# Reading an interface, edit by edit: a two-helix minibinder on a tRNA methyltransferase

The target was tRNA (cytidine(56)-2'-O)-methyltransferase, an enzyme that methylates a ribose in tRNA. The binder was a 65-residue minibinder: a short acidic loop followed by two helices. Nothing here was tested at the bench; the structures, and every judgment about binding, came from computer models.

Target sequence: MKEVKVLRLGHRPSRDKRLTTHVGLVARALGADGIILDEKDPKIEKSIIDVAGRFGGDFSFGVEEKWRKLIKNWSGKTIHLSMYGQKIQELESELRKITDRLLIILGSEKVPGEVYEIADYNVAVTNQPHSEVAALAILLDRLYEGKKLEEEFDGELKIIPSEEDKIVKEKD

Starting binder sequence: DDDDDDDIDPNDSPLQKRYQKIKHRLQKAKKKAKELVSDPEDKQLIVKGYRFLTDILDAAYRAAQ

The predicted pose of the binder on its target:
């Protein structure tokens, strides 16, 4: 996969900051290249970019209020995550073969159902209600077959795996 | 005639603009075809046809870059 972006729809700055921050952090940790919100939120932008700066990588933060145009004009494949979609286990082999730019869309529960019509895929991580953060994590992990769990970033801080202590190494 | 072509960024390359125009026609055709049938299995067949055509489009776009 060449480029993977996550579009989170329906962000409300006064109400959704924890959920949207977690979406951004999971997207970064599991191999996406950036997050795009449909609403400006400088506090969330700072939180996500600060993490990327300290722990490394080139994760981007963007805003696109005209999300319909973004989805419709996307040069590549669009995957809509929704509990109403087709089961991920039925699609995952096909999705792994995608070599084009990928836009993963979530948060559409708070917007019109148009996303179902214009997305290339509508995918469910189970057909049960649960967290969109969990759905994103499972999708990314299946797309990358676990390889992103081992990826290291070149940042100011590096977590050293340990069974005994919390170990953080600083870049000199 | 729809106004989907108005969504195309005039600053995109000619190749990107052509890709987007074809993609918009496929999206519209999928929507209209799904409106003509009520059986969920027929709707799924339409979606599979759409994915097949977009795979061809995306392959042509990659080859032309």
């Amino acid at each position: 996969m060449k480029e993977v972006k996550v579009l989170r729809l329906g962000h409300r700055p006064s109400r959704d900051k924890r959920l949207t921050t977690h979406v951004g952090l999971v997207a970064r940790a599991l191999g996406a290249d950036g997050i795009i919100l449909d609403e400006k939120d400088p506090k969330i932008e700072k939180s996500i970019i600060d993490v990327a700066g300290r722990f490394g990588g080139d994760f981007s933060f963007g805003v696109e209020e005209k999300w319909r145009k973004l989805i419709k004009n996307w040069s590549g494949k669009t995957i809509h995550l929704s509990m109403y979609g087709q089961k991920i286990q039925e699609l995952e082999s096909e999705l792994r073969k995608i070599t084009d730019r990928l836009l993963i869309i979530l948060g559409s529960e708070k917007v019109p159902g148009e996303v179902y019509e214009i997305a290339d895929y509508n995918v469910a991580v189970t057909n049960q209600p649960h967290s969109e953060v969990a759905a994103l994590a499972i999708l990314l992990d299946r797309l990358y077959e676990g390889k992103k769990l081992e990826e290291e970033f070149d940042g100011e801080l590096k977590i050293i795996p340990s069974e005994e202590d919390k170990i953080v190494k600083e870049k000199d | 005639d729809d106004d989907d072509d108005d969504d195309i960024d005039p600053n995109d390359s000619p190749l990107q603009k052509r890709y987007q125009k074809i993609k918009h026609r496929l999206q519209k055709a999928k929507k209209k075809a799904k409106e003509l049938v009520s059986d969920p299995e027929d709707k799924q067949l339409i979606v599979k046809g759409y994915r097949f055509l977009t795979d061809i489009l995306d392959a042509a776009y990659r080859a032309a870059q």

In the starting model, the binder's loop lay beside a target helix, where its Asp4 and Asp7 formed salt bridges with the target's Lys69 and Lys72. The first binder helix ran past Asn73, Ser75 and Gly76 toward the target's 117–120 stretch. There, binder Tyr19 packed on Ser75, His24 met Lys72 and Asn73, and Lys23 formed a salt bridge with Asp120. The second binder helix faced target residues Lys77, Asp100, Asp120 and Tyr121. Its Asp55 and Asp58 paired with Lys77, Arg62 paired with Asp100, and Tyr50 and Arg51 met Asp120.

Each round below made one or more replacements in the best design so far, called the parent sequence.

## Round 1: Q27R, R51N and D58Y

Q27R fell on the first helix, R51N and D58Y on the second. Predicted affinity rose, and all three were carried forward. Gln27 had only grazed the target; Arg27 packed on Lys72 and Ile118 and hydrogen-bonded to their backbones. Asn51 kept its predecessor's bond to the backbone of Asp120 and added hydrogen bonds to Lys77. Asp58 had paired with Lys77 but sat close to the like-charged Asp100. Tyr58 instead hydrogen-bonded to Asp100 and packed on Ser75 and Gly76. Relief from that repulsion probably helped, though the three effects cannot be separated.

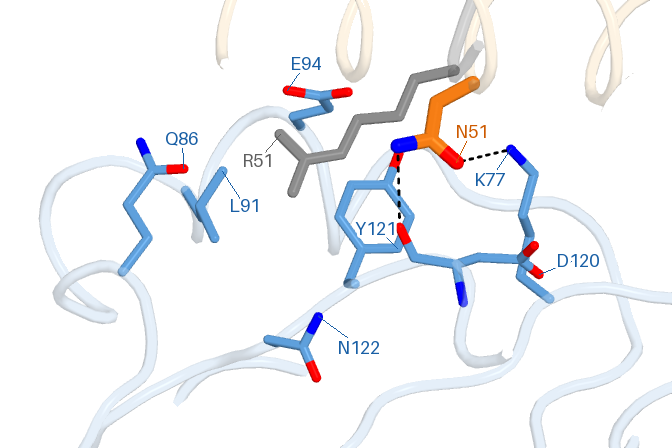
Close-up of R51N near the target's Lys77, Asp120 and Tyr121, with the old side chain in gray, the new one in orange and the target's residues in blue. Here and below, any dashes link polar atoms that lie close in one sampled model; the discussion ignores those that don't recur across predictions.

## Round 2: D5E, R18A and H24F

These replacements touched the loop (D5E) and the first helix (R18A, H24F). Together they were predicted to impair binding severely, and the parent sequence stayed as it was. Neither residue 5 nor residue 18 had a steady target contact before or after. His24 had packed on the target's Lys72 and hydrogen-bonded to Asn73; Phe24 kept only the packing. A likely reason is that phenylalanine has no polar group to offer Asn73.

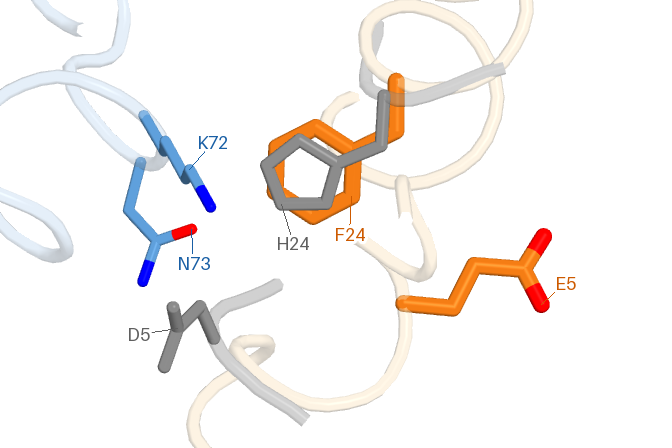
Close-up of H24F and D5E beside the target's Lys72 and Asn73.

## Round 3: D42V and Q44R

Both replacements sat near the start of the second helix. Computed binding went up, and both were kept. The contacts say little about why: residue 42 met nothing steadily in either form, and Arg44 gained no more than a glancing touch on the target's Gln86.

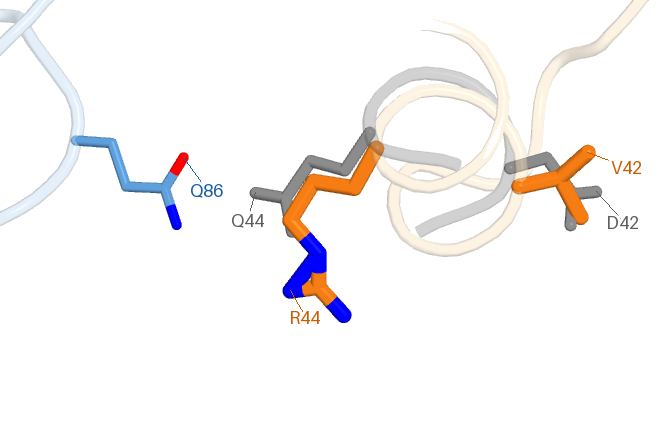
Close-up of Q44R and D42V near the target's Gln86.

## Round 4: Q16Y, Y19V and Q20N

Three neighbors on the first helix changed at once. Predicted affinity fell sharply, so none was adopted. In the parent sequence, Gln16 brushed Ser75, Tyr19 packed on Ser75 and hydrogen-bonded to the backbone of Gly76, and Gln20 packed on Asn73 and bonded to its backbone. The model gave no dependable placement for the variant, so its new contacts cannot be read. Valine has neither the ring nor the hydroxyl of tyrosine, which may be part of the loss.

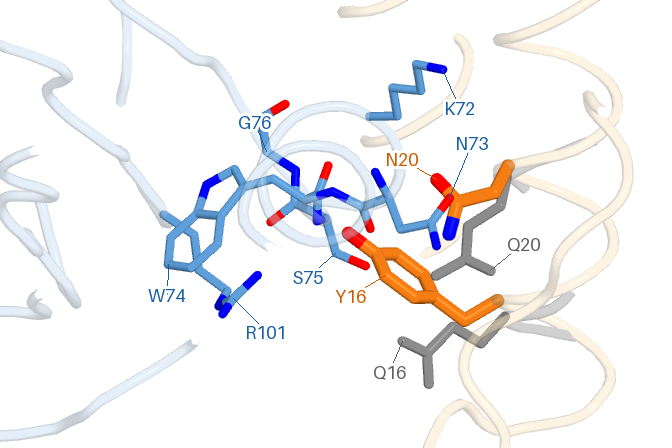
Close-up of Q16Y and Q20N, laid onto the earlier design's pose, near the target's Asn73, Trp74 and Ser75.

## Round 5: N51D and Y58E

Both replacements put an acid on the second helix. The pair was predicted to diminish binding greatly and was dropped. Asn51 had bonded to Lys77 and to the backbone of Asp120, while Tyr58 had packed on Ser75, Gly76 and Asp100 and hydrogen-bonded to Asp100. The variant's pose was too uncertain to interpret. The target's Asp100 and Asp120 lie close by, so added negative charge was plausibly unwelcome.

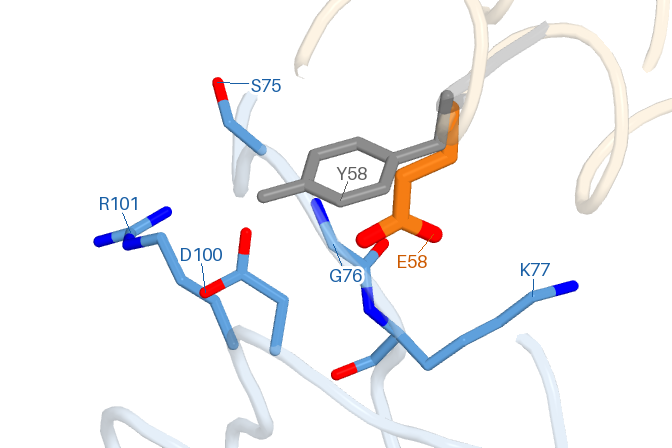
Close-up of Y58E, laid onto the earlier design's pose, near the target's Ser75, Lys77 and Asp100.

## Round 6: Q20L and K21R

These were adjacent replacements on the first helix. They were predicted to improve binding, and both joined the parent sequence. Leu20 still packed on the target's Asn73 but gave up glutamine's hydrogen bond to its backbone. Residue 21 had no steady contact in either form. Nearby, Gln16 gained a hydrogen bond to Ser75, while Asp7 lost its salt bridge with Lys72 and Arg27 its backbone bonds to Lys72 and Ile118. On balance, these contacts do not explain the gain.

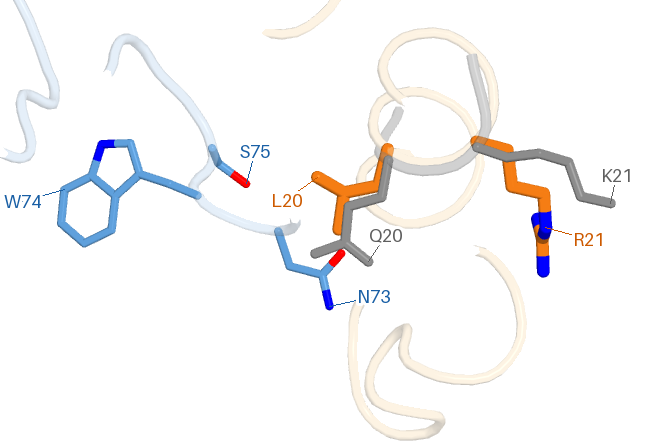
Close-up of Q20L and K21R near the target's Asn73, Trp74 and Ser75.

## Round 7: D7Y and H24F

D7Y changed the loop; H24F returned on the first helix. Computed binding went down by a large margin, and the parent sequence held. Tyr7 still packed on Lys69, and its backbone still bonded to Asn73. Phe24 again kept its packing on Lys72 but lost the hydrogen bond to Asn73. Elsewhere, the salt bridges from binder Asp4 to Lys72 and from Lys23 to Asp120 disappeared, though Asp5 gained one with Lys72. Trading an acid for a neutral ring beside two lysines may have hurt as well.

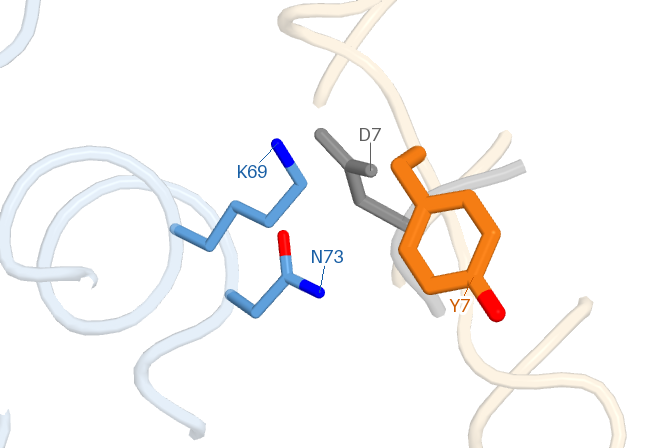
Close-up of D7Y near the target's Lys69 and Asn73.

## Round 8: K23G and D55S

One replacement fell on each helix. Predicted affinity dropped steeply, and neither was kept. Lys23 had reached the backbones of Trp74 and Gly76 and formed a salt bridge with Asp120; Asp55 had paired with Lys77. No trustworthy pose emerged for the variant. Glycine has no side chain and serine no charge, so both salt bridges would be expected to go.

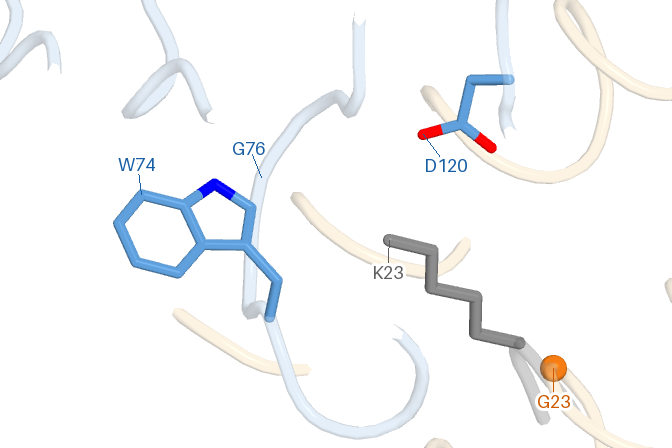
Close-up of K23G near the target's Trp74, Gly76 and Asp120.

## Round 9: D7Y, Q16R and H24Y

This round combined a loop replacement with two on the first helix. The set was predicted to impair binding badly and was set aside. In the parent sequence, Asp7 packed on Lys69, Gln16 hydrogen-bonded to Ser75, and His24 packed on Lys72 and Asn73 and bonded to Asn73. The variant's placement was unreliable, so the share of each replacement is unknown. Losing the acid at 7 beside the target's lysines is one plausible cost.

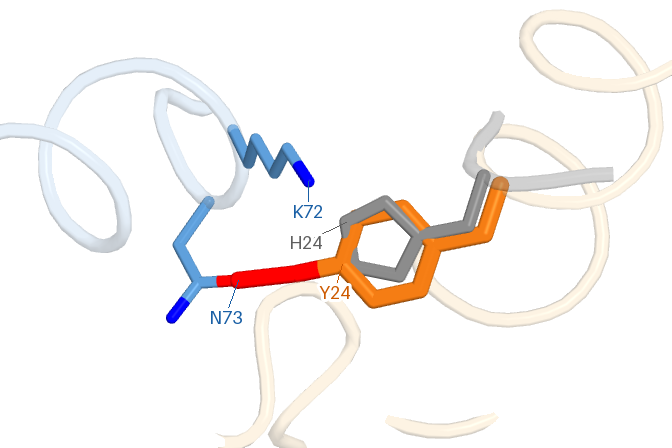
Close-up of H24Y near the target's Lys72 and Asn73.

## Round 10: R27I, D55L and R62V

Three charged side chains became greasy ones. Predicted affinity fell heavily, and the parent sequence was unchanged. Arg27 had packed on Lys72 and Ile118, despite sharing a positive charge with that lysine. Asp55 had paired with Lys77, and Arg62 with Asp100. The model could not settle the variant's pose, but leucine and valine cannot form salt bridges, which probably contributed.

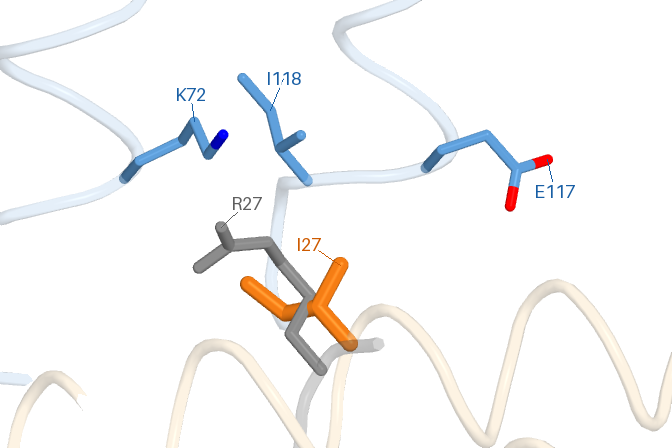
Close-up of R27I near the target's Lys72, Glu117 and Ile118.

## Round 11: R27Y, Y50R and Y58F

R27Y lay on the first helix, Y50R and Y58F on the second. Together they were predicted to diminish binding strongly, and none was retained. Arg27 had packed on Lys72 and Ile118, Tyr50 had packed on and hydrogen-bonded to Asp120, and Tyr58 had done the same with Asp100. The variant had no pose firm enough to compare. Phenylalanine keeps the ring at 58 but lacks the hydroxyl, a likely handicap beside Asp100.

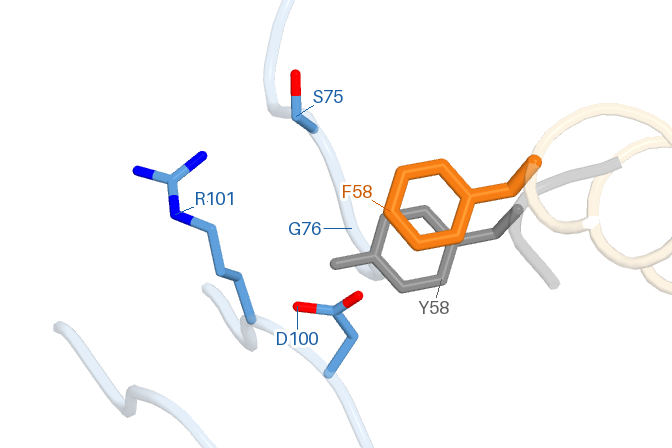
Close-up of Y58F near the target's Ser75, Gly76 and Asp100.

## Round 12: H24F, N51R and D55T

Here one replacement on the first helix met two on the second. Computed binding went down markedly, and the parent sequence stood. Phe24 lost the bond to Asn73. Arg51 still bonded to the backbone of Asp120 and packed on Tyr121, but the hydrogen bonds to Lys77 were gone. Thr55 kept a hydrogen bond to Lys77 without the salt bridge. The loss of negative charge opposite that lysine is one reasonable explanation among several.

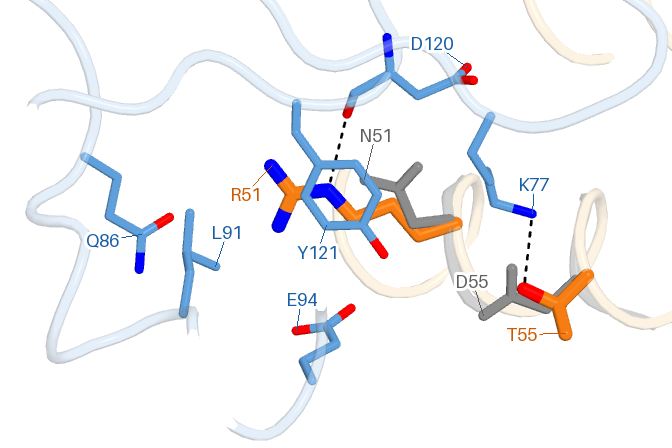
Close-up of N51R and D55T near the target's Lys77, Asp120 and Tyr121.

## Round 13: R27Y and R62F

Each helix exchanged an arginine for an aromatic residue. The pair was predicted to impair binding severely and went no further. Tyr27 moved its contacts to Glu117 and Ile118, leaving Lys72. Phe62 packed on the target's Lys2 instead of pairing with Asp100. Tyr58 also lost its hydrogen bond to Asp100, and Lys23 its salt bridge with Asp120. An uncharged ring at 62 could not balance Asp100, which may account for some of the fall.

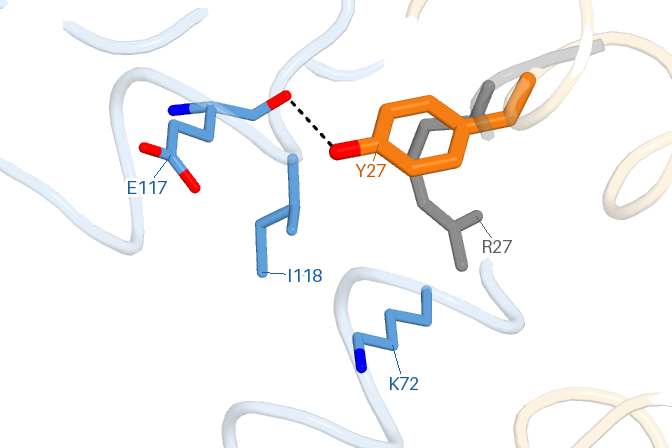
Close-up of R27Y near the target's Lys72, Glu117 and Ile118.

## Round 14: Y19F and R62S

Y19F removed one hydroxyl from the first helix; R62S shortened a side chain on the second. Predicted affinity fell far, and both were discarded. Phe19 still packed on Ser75 but lost the hydrogen bond to the backbone of Gly76. Ser62 lost the salt bridge with Asp100 and merely grazed Lys2. The loss of these polar contacts probably mattered, in proportions the round cannot reveal.

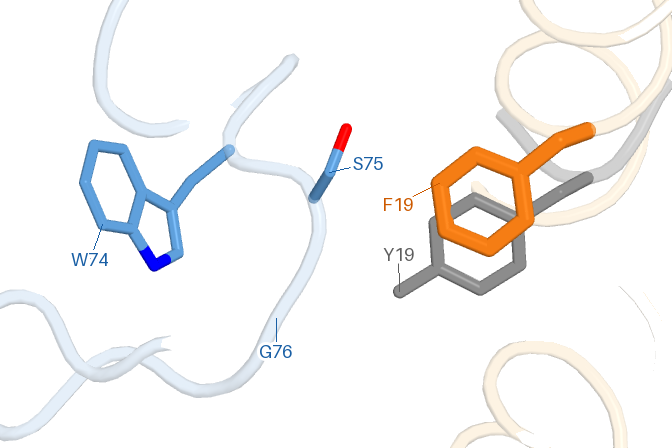
Close-up of Y19F near the target's Trp74, Ser75 and Gly76.

## Round 15: Y19L, V47K and N51A

Y19L changed the first helix, V47K and N51A the second. Computed binding went down sharply, leaving the parent sequence in place. Tyr19 had its usual contacts with Ser75 and Gly76, Val47 only skimmed Asp120, and Asn51 bonded to Lys77 and the backbone of Asp120. The variant's pose was not dependable. Leucine and alanine lack the polar groups of the side chains they replaced, a probable weakness.

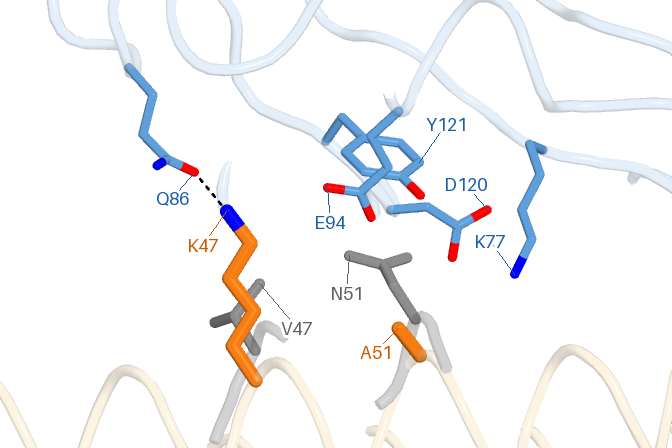
Close-up of N51A and V47K near the target's Lys77, Asp120 and Tyr121.

## Round 16: Q16K, N51R and Y58D

Two of these replacements restored the starting residues at 51 and 58; Q16K was new. Predicted affinity fell, less drastically than in the round before, and the parent sequence remained. Lys16 lost the hydrogen bond to Ser75, and Arg51 lost those to Lys77. Asp58 regained a salt bridge with Lys77 but again crowded Asp100, a repulsion that likely counted against it.

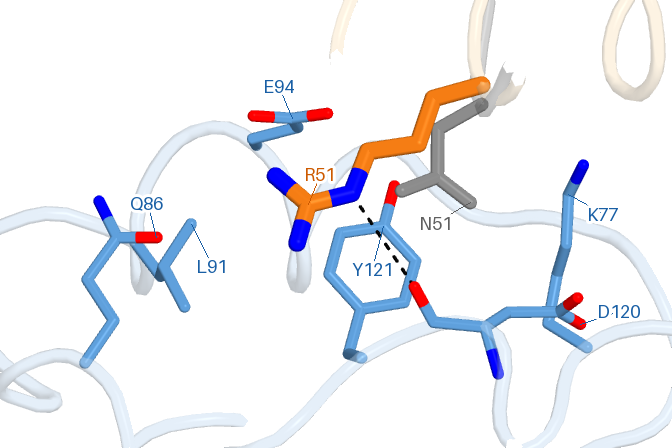
Close-up of N51R near the target's Lys77, Asp120 and Tyr121.

## Round 17: H24Y, K30R and K31R

All three replacements lay on the first helix. They were predicted to boost binding and were carried forward. Tyr24 packed on Lys72 and kept the hydrogen bond to Asn73. Arg30 bonded to the backbones of Glu117 and Ala119, where Lys30 had reached only Glu117, and Arg31 packed on Glu117. Arginine's larger, positively charged head probably suited this stretch. Asp7 also regained its salt bridge with Lys72, and Arg27 its backbone bonds to Lys72 and Ile118.

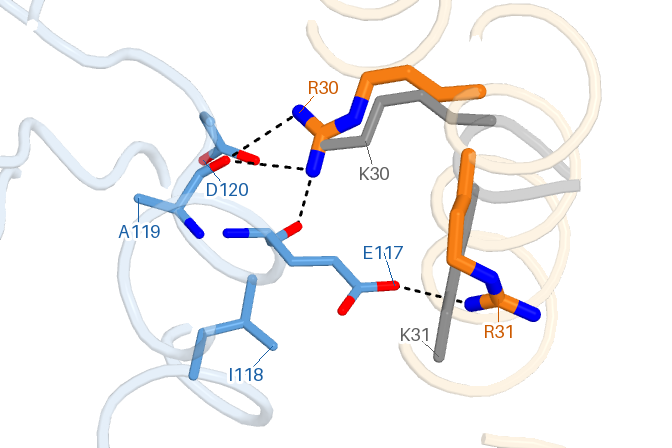
Close-up of K30R and K31R near the target's Glu117, Ile118 and Ala119.

## The final design

The sequence from round 17 was the best overall, with predicted affinity far above the starting design's and a confidently modelled interface.

Final binder sequence: DDDDDDDIDPNDSPLQKRYLRIKYRLRKARRKAKELVSDPEVKRLIVKGYNFLTDILYAAYRAAQ

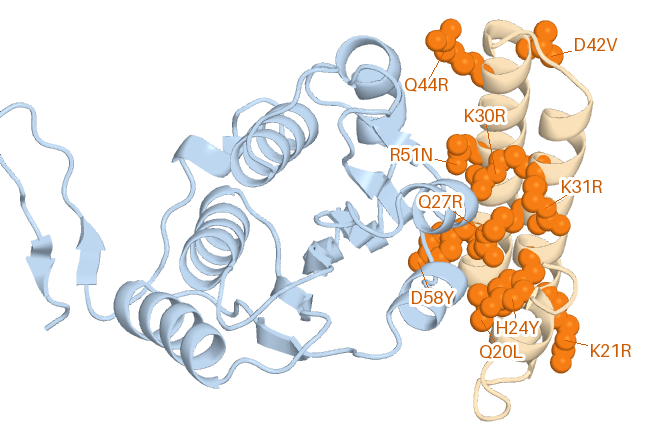
The whole final complex, with the target in pale blue, the binder in pale orange and the side chains that differ from the start as orange spheres.

## What this target wants from a binder

The predictions favor a binder that matches the target's charges and keeps polar groups where its helices meet the surface. Replacements always came in groups, so these lessons are patterns, not isolated effects.

Beside the target's Lys69 and Lys72, an acid at binder position 7 is favored; both sets containing tyrosine there fared badly. Position 24 seems to want a ring that can also hydrogen-bond to Asn73. Tyrosine was in the final gain, though also in one failed set, and phenylalanine failed in all three of its combinations.

Around Ser75 and Gly76, the predictions favor tyrosine at 19, with both ring and hydroxyl, and glutamine at 16. Leucine at 20 was part of a gain. Toward Glu117 to Asp120, they favor lysine at 23 and arginines at 27, 30 and 31. Tyrosine at 50 also meets Asp120, and its one replacement, arginine, came in a losing set.

On the second helix, asparagine at 51 serves both Lys77 and the backbone of Asp120; aspartate, arginine and alanine all appeared in losing sets. Aspartate at 55 suits Lys77, and arginine at 62 suits Asp100. Tyrosine at 58 offers a ring and a hydrogen bond without adding negative charge near Asp100.

What to avoid, then, is acid facing Asp100, loss of the charges that pair with Lys77, Asp100 or Asp120, and greasy substitutes where a side chain has hydrogen-bonding work to do. The gains that included positions 42, 44 and 21 remain unexplained by contacts, and are better treated as observations than as rules.